The target is the ribonuclease VapC.

Target sequence: MAAEKIICDTDVIIDYFDTRKSRHEETRIILEQKIGFQHILISSITKMELISGANNKADLHKISKDINRFGVLLINPEINLRAIDLVQSYRLSHGLAIADAMIAATAIQTELKLFTYNIKDFKFISKLSLYKPE

Starting antibody Fv, numbered sequentially along each chain: VH: QVQLVQSGAEVKKPGASVKVSCKASGYFFTVFAINWMRQAPGQGLEWMGWIDYFVKETKYADKFQGRVTFTLDTSISTAYMELSRLRSDDTAVYYCARDSQFQLAILYWGQGTLVTVSS VL: DVVMTQSPLSLPVTLGQPASISCRSSQSLVYSNGINLLHWYLQKPGQSPQLLIYKASNRESGVPDRFSGSGSGTDFTLKISRVEAEDVGVYYCMQNLQDPYTFGQGTKLEIK

Backbone model:
Amino acid sequence: MAAEKIICDTDVIIDYFDTRKSRHEETRIILEQKIGFQHILISSITKMELISGANNKADLHKISKDINRFGVLLINPEINLRAIDLVQSYRLSHGLAIADAMIAATAIQTELKLFTYNIKDFKFISKLSLYKPE
Amino acid sequence: QVQLVQSGAEVKKPGASVKVSCKASGYFFTVFAINWMRQAPGQGLEWMGWIDYFVKETKYADKFQGRVTFTLDTSISTAYMELSRLRSDDTAVYYCARDSQFQLAILYWGQGTLVTVSS
Amino acid sequence: DVVMTQSPLSLPVTLGQPASISCRSSQSLVYSNGINLLHWYLQKPGQSPQLLIYKASNRESGVPDRFSGSGSGTDFTLKISRVEAEDVGVYYCMQNLQDPYTFGQGTKLEIK
Repeated sequence: MAAEKIICDTDVIIDYFDTRKSRHEETRIILEQKIGFQHILISSITKMELISGANNKADLHKISKDINRFGVLLINPEINLRAIDLVQSYRLSHGLAIADAMIAATAIQTELKLFTYNIKDFKFISKLSLYKPE
Repeated sequence: QVQLVQSGAEVKKPGASVKVSCKASGYFFTVFAINWMRQAPGQGLEWMGWIDYFVKETKYADKFQGRVTFTLDTSISTAYMELSRLRSDDTAVYYCARDSQFQLAILYWGQGTLVTVSS
Repeated sequence: DVVMTQSPLSLPVTLGQPASISCRSSQSLVYSNGINLLHWYLQKPGQSPQLLIYKASNRESGVPDRFSGSGSGTDFTLKISRVEAEDVGVYYCMQNLQDPYTFGQGTKLEIK
């Protein structure tokens, strides 16, 4: 069987790399042992959010090096159109943020599960499947 | 909509090679493995192997190891299967098919390519 | 290799009557968490195979609810509650737990 590929949201990747986060060890076990690094993907939105967290060139270099080991799913026209549809469908009812719409659209269009700790921000999106690490 | 469109039927002599193409559309080509199967006339289905771009891995069923090669051209979303040193018992319809993550099954199939090997 | 054995290999059925197809594997098909990597396909005359049931018991989108799958471990069953003319074809069980992926011999369903 081909191994299951999982898209990890920004909050998951932050908790993985920042040893000060309360979920750091839990996240490390999930990403390293349950999923496996070669099966972790991130959206281009998540990559930009992580890079934007750099405070200087040394931070940027370290962040870039750390995240280069993950596969990156780039935006294409179908993802963009899906994200527009999600904003139209869920902005007023659930406050769906543009970044979250793009991340969700990436998962929907690639037919992959999204791993996020911010379940409330995504659970209402009917076509989106969330990864449950149990 | 997901589509896998294969190249046309081929007639080959024993000892030759054949290369079947499989053009994908309607999904992210690189995300899912492409499987290859064949079906001899009046017979059942036989798995030949798969190729996966993201994990950079190719698996061939032992029966075909050394005679089959799978390749991808991601710029045109196309998978290829090349079978060499053809024998008459390689006469079959060859299918490409895409994996799935939710079903954990082979989900979308090409229309098939008949390869006939005769003297 | 995991051997997949179907029975019957030929299944003539009267329209509107039920049909049942058995599939046995030479090894357990249980993956983690009780998931069975056993799938059912239908190949209608002149067509490519299409997925009917995945993970032993889940209907694929667009498959009528008269189709159901059951079983676990090594013994699996596909049932059609009321056979229709469009159900004619060859049914295959398939496992993808272990390489090589293997199919059953096929069960040809025909209307009497």

All structures and binding changes here are computed predictions, not observations.

Trial 1. Is light D99E likely to make the antibody stickier toward VapC?

Result: Yes, likely stickier. Light Asp99, in CDR-L3, only grazes target Met1, whereas glutamate hydrogen-bonds to its backbone, probably thanks to its longer reach. Light Asn96 and Tyr101 loosen their hold on Met1, while heavy Phe102 gains contact with target Leu112. This variant becomes the working design.

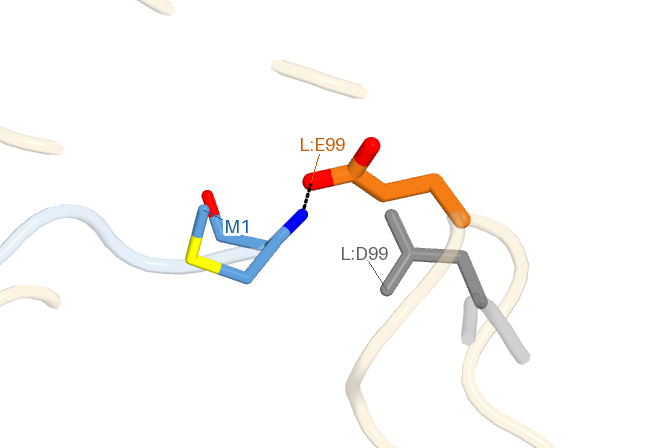
Light D99E beside target Met1, with the old side chain gray, the new one orange and the target blue. Here and below, any dashes link polar atoms that lie close in one sampled model; only those that persist from model to model count as bonds in the text.

Trial 2. Would you expect heavy Q101M to help the antibody engage VapC?

Result: No, it should greatly hinder engagement. Heavy Gln101, in CDR-H3, hydrogen-bonds to the backbone of target Lys5 and rests against Lys5 and Leu112. The variant cannot be placed reliably, plausibly because methionine lacks the amide for that bond. Gln101 stays.

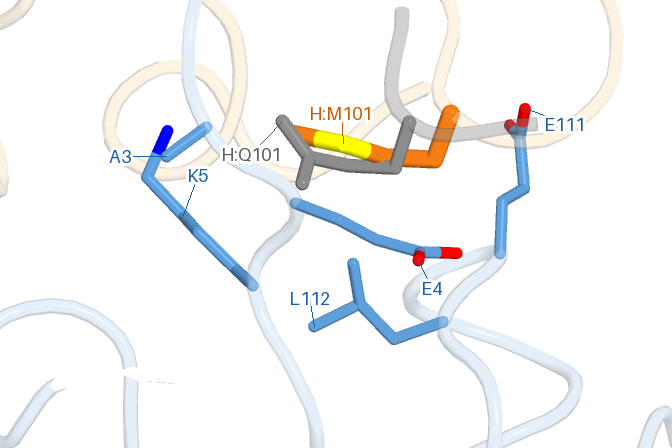
Heavy Q101M with target Glu4, Lys5 and Leu112.

Trial 3. What is heavy R98K likely to do to binding?

Result: Likely diminish it sharply. Heavy Arg98, in CDR-H3, forms a salt bridge with target Glu111. Lysine keeps the charge but yields no dependable complex, suggesting that arginine's reach or broad guanidinium group matters. Arg98 stays.

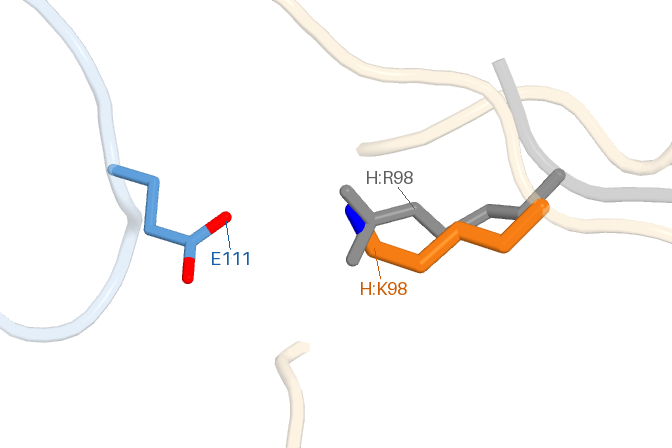
Heavy R98K with target Glu111.

Trial 4. Is heavy V31Q with light Y101L expected to keep, gain or lose binding?

Result: Likely to lose a great deal. Heavy Val31, in CDR-H1, lies against target Leu112 and bonds through its backbone to target Lys5. Light Tyr101, in CDR-L3, skims target Met1 and Ala2. Polar glutamine may suit the leucine poorly, but the variant's placement is uncertain and the replacements cannot be separated. Neither is kept.

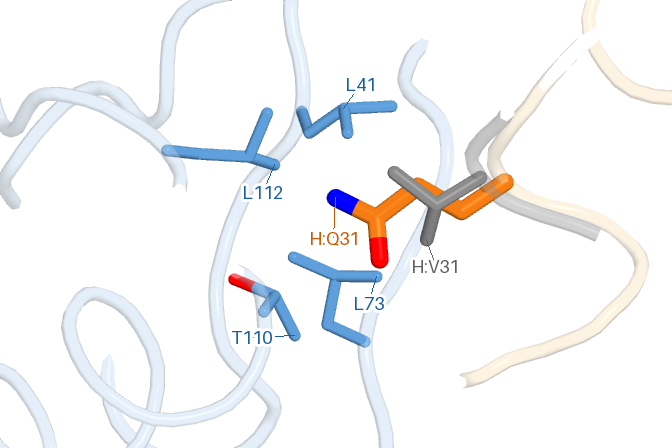
Heavy V31Q laid onto the earlier design's pose, with target Leu41, Leu73, Thr110 and Leu112.

Trial 5. Is light Y101W likely to make the antibody stickier?

Result: No, likely far less sticky. Although light Tyr101 only brushes target Met1 and Ala2, tryptophan leaves the binding arrangement unresolved. Such faint contacts do not explain the loss, though the larger ring may crowd its neighbours. The working design is unchanged.

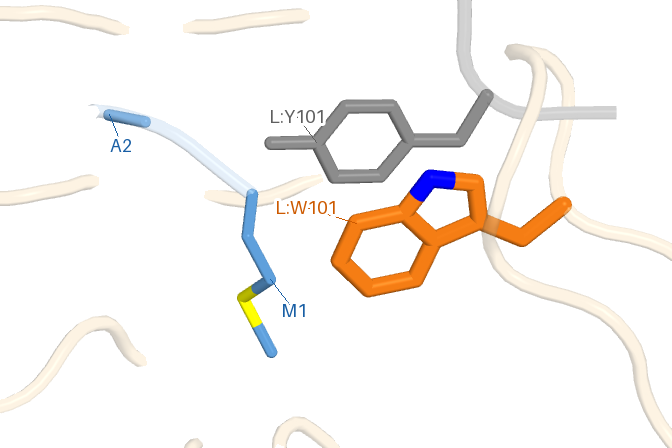
Light Y101W with target Met1 and Ala2.

Trial 6. Would you expect light Y31R to help engagement?

Result: No, predicted engagement seems unaffected. Light Tyr31, in CDR-L1, rests on target Met1, which arginine hardly reaches. That ring contact therefore appears dispensable. The replacement is not adopted.

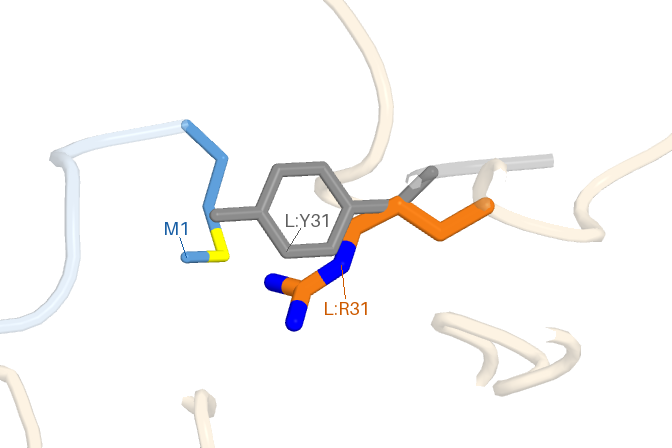
Light Y31R with target Met1.

Trial 7. What are heavy F32Y and light Y101F likely to do to binding?

Result: Likely diminish it severely. Heavy Phe32, which sits against target Glu111 from CDR-H1, gains a hydroxyl, while light Tyr101, near target Met1 and Ala2, loses one. No trustworthy structure emerges to suggest which change matters. Both are dropped.

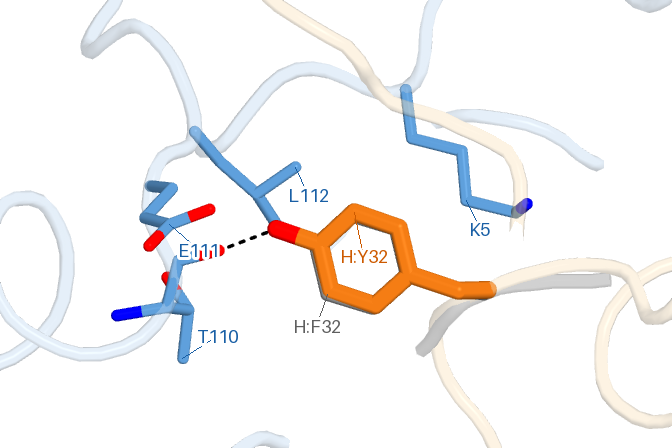
Heavy F32Y with target Lys5, Thr110, Glu111 and Leu112.

Trial 8. Is heavy V31M with heavy R98K expected to keep, gain or lose binding?

Result: Likely to lose much of it. The pair alters the side chains facing target Leu112 and Glu111, and the complex cannot be modelled with confidence. R98K was damaging alone and could account for the loss, so this says little about methionine. Neither is kept.

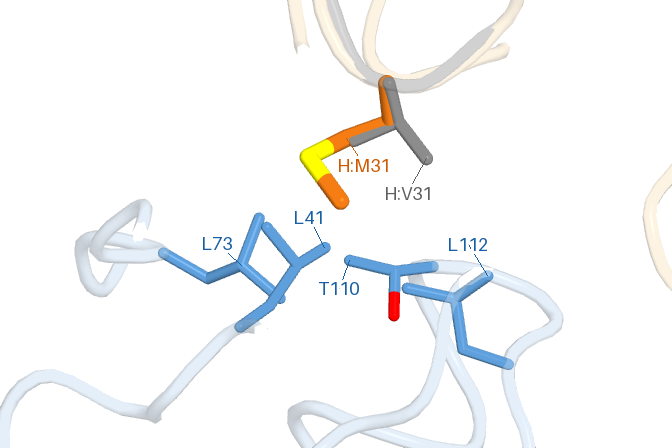
Heavy V31M laid onto the earlier design's pose, with target Leu41, Leu73, Thr110 and Leu112.

Trial 9. Are heavy F102I and light Y31N likely to make the antibody stickier?

Result: Yes, likely stickier. In CDR-H3, heavy Phe102 touches target Glu111, Leu112, Lys113 and Ser129, while isoleucine keeps only Glu111 and Ser129. Light Asn31 gives up tyrosine's contact with target Met1. Meanwhile heavy Phe28, Val31 and Phe32 gain target Leu73, Leu41 and Leu112 respectively, as the two rings leave target Asn76 and Glu111. This shift toward hydrophobic partners may explain the gain, though neither replacement can be credited alone. Both join the working design.

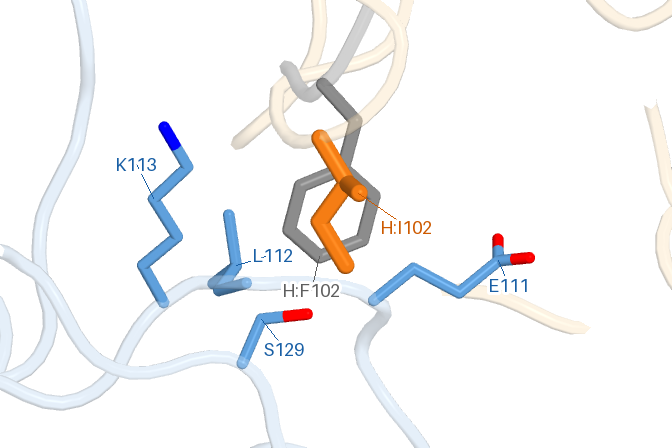
Heavy F102I with target Glu111, Leu112, Lys113 and Ser129.

Trial 10. Would you expect heavy Y108R with light L97Y to help engagement?

Result: No, they should hinder it. Heavy Tyr108, in CDR-H3, leans on target Glu111 and hydrogen-bonds to it. Arginine makes no lasting contact despite its complementary charge. In CDR-L3, light Tyr97 loses leucine's faint touch on target Met1. The lost bond is the likelier cause, but is not tested separately. Both are dropped.

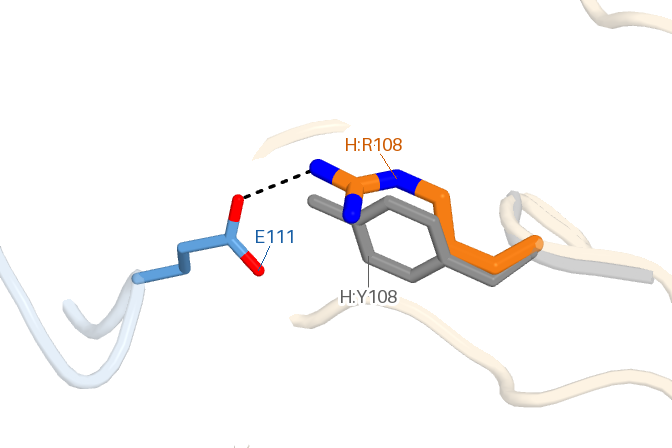
Heavy Y108R with target Glu111.

Trial 11. What are heavy V31L and heavy F32H likely to do to binding?

Result: Likely enhance it. Heavy Leu31 keeps the backbone bond to target Lys5 but trades target Leu41 and Leu112 for Leu73 and Thr110. Where heavy Phe32 touches target Leu112, histidine rests on Glu111 and hydrogen-bonds to the Thr110 backbone, so a compact polar ring may suit this spot. Light Tyr101 also gains a bond to the backbone of target Met1. The benefit belongs to the pair, and both are carried forward.

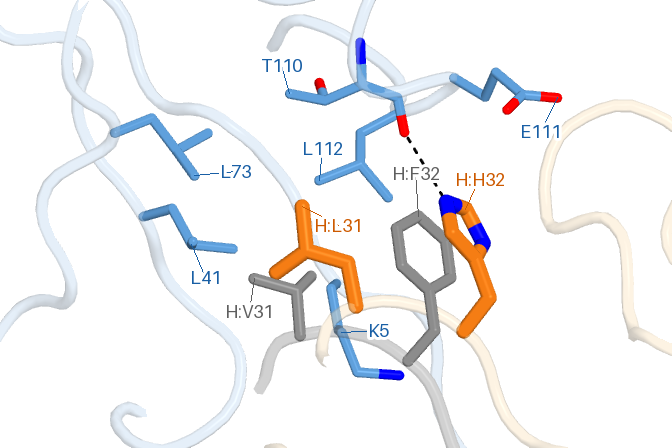
Heavy V31L and F32H with target Lys5, Leu73, Thr110 and Glu111.

Trial 12. Is the heavy S100G variant expected to keep, gain or lose binding?

Result: Likely to keep it. Heavy Ser100, in CDR-H3, scarcely meets target Met1, and glycine makes no stable contact, so there seems little to lose. Heavy Gln101 regains target Leu112, perhaps offset by light Lys55 approaching the like-charged target Lys113. Ser100 stays.

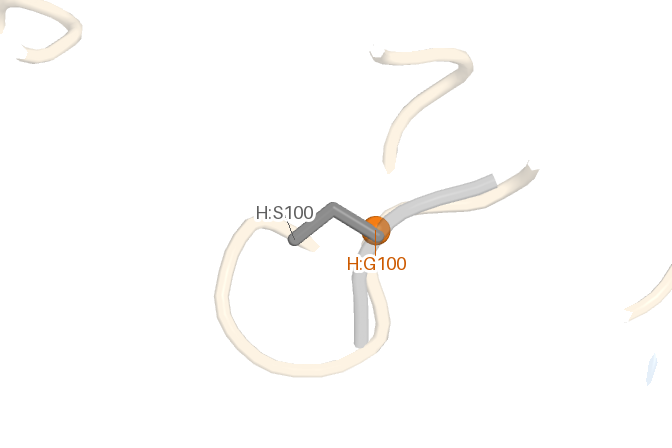
Heavy S100G, with no target residue close enough to draw.

Trial 13. Is heavy H32Y likely to make the antibody stickier?

Result: No, likely far less sticky. Tyrosine preserves histidine's bond to the target Thr110 backbone and swaps packing on Glu111 for a bond to its backbone. Elsewhere, packing on target leucines grows while some on target Ala2, Glu4 and Gln109 disappears. These contacts do not readily explain so large a loss, and added hydrogen bonding evidently guarantees nothing. His32 stays.

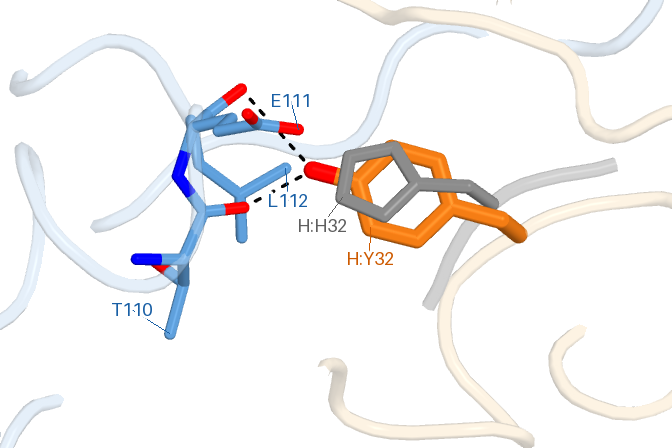
Heavy H32Y with target Thr110, Glu111 and Leu112.

Trial 14. Would you expect heavy A33W with heavy Q101L to help engagement?

Result: No, they should hinder it badly. Heavy Ala33, in CDR-H1, just reaches target Ala2, and tryptophan may not fit there. Leucine, like methionine earlier, cannot reproduce glutamine's bond to the target Lys5 backbone. With no reliable structure, either replacement could be responsible. Neither is kept.

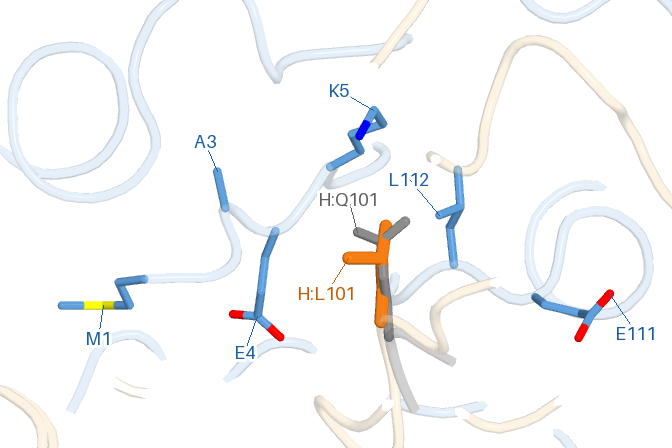
Heavy Q101L with target Met1, Glu4, Lys5 and Leu112.

Trial 15. What are heavy V55L and light Y101D likely to do to binding?

Result: Likely enhance it. In CDR-H2, heavy Val55 touches only target His39, whereas the longer leucine also reaches Ala2, Ala3 and Lys5. Light Asp101 loses tyrosine's bond and packing with target Met1, but heavy Trp50, Asp52 and Gln101 gain target Met1, Ala2 and Glu4 respectively. Closer wrapping of the target's N-terminus plausibly outweighs the loss, though neither replacement is tested alone. Both join the working design.

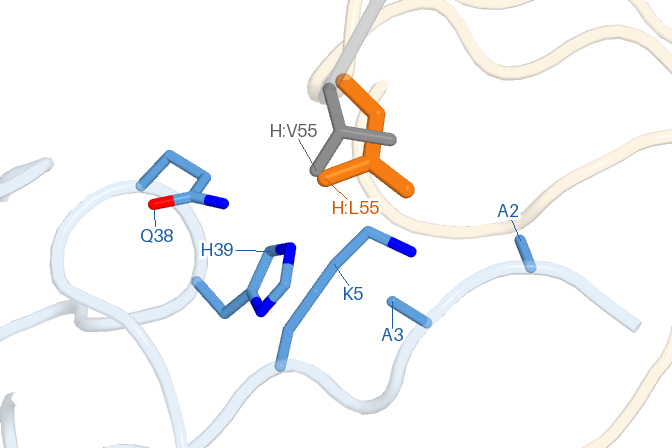
Heavy V55L with target Ala2, Ala3, Lys5 and His39.

Trial 16. Is heavy H32F with light E99D expected to keep, gain or lose binding?

Result: Likely to lose a great deal. Heavy Phe32 still rests on target Glu111 but lacks histidine's bond to the Thr110 backbone. The shorter light Asp99 loses glutamate's bond to the target Met1 backbone. Both losses may contribute, and the working design stands.

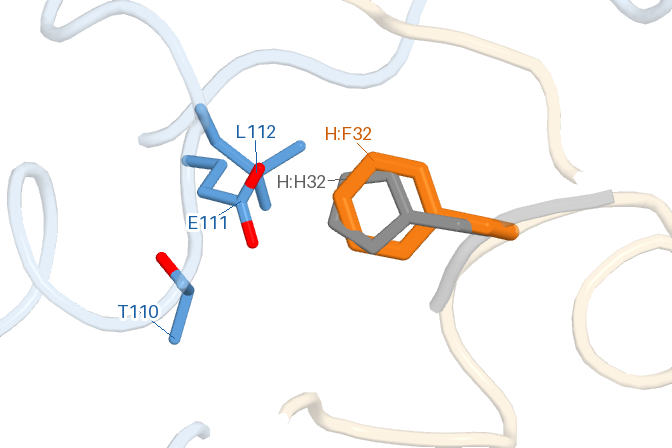
Heavy H32F with target Thr110, Glu111 and Leu112.

The best design overall comes from trial 15 and carries heavy V31L, F32H, V55L and F102I with light Y31N, D99E and Y101D. It is predicted to bind far better than the start, through a confidently modelled interface.

Final sequence: VH: QVQLVQSGAEVKKPGASVKVSCKASGYFFTLHAINWMRQAPGQGLEWMGWIDYFLKETKYADKFQGRVTFTLDTSISTAYMELSRLRSDDTAVYYCARDSQIQLAILYWGQGTLVTVSS VL: DVVMTQSPLSLPVTLGQPASISCRSSQSLVNSNGINLLHWYLQKPGQSPQLLIYKASNRESGVPDRFSGSGSGTDFTLKISRVEAEDVGVYYCMQNLQEPDTFGQGTKLEIK

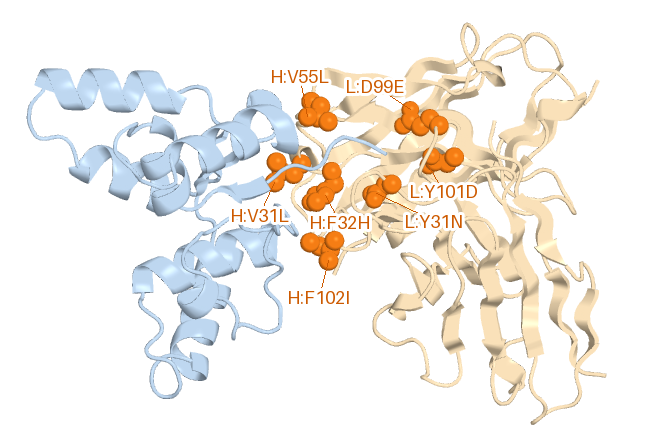
The final complex, with VapC pale blue, the antibody pale orange and side chains that differ from the start as orange spheres.

The predictions favor a binder that holds both VapC's N-terminus and its Thr110–Glu111 patch. At the N-terminus, they favor glutamate at light 99 and glutamine at heavy 101 to bond to the target backbone, with heavy Asp52 pairing with target Lys5 and heavy Trp50, Phe54, Leu55 and Leu104 supplying hydrophobic packing. At the other patch, they favor arginine at heavy 98 for the salt bridge and histidine at heavy 32 for the backbone bond, flanked by nonpolar heavy Phe28, Leu31 and Ile102.

They argue against lysine at heavy 98, tyrosine at heavy 32, nonpolar side chains at heavy 101 and tryptophan at light 101, and more tentatively against replacing heavy Tyr108. At the polar anchors, reach and hydrogen-bond geometry appear to count for more than matching charge alone.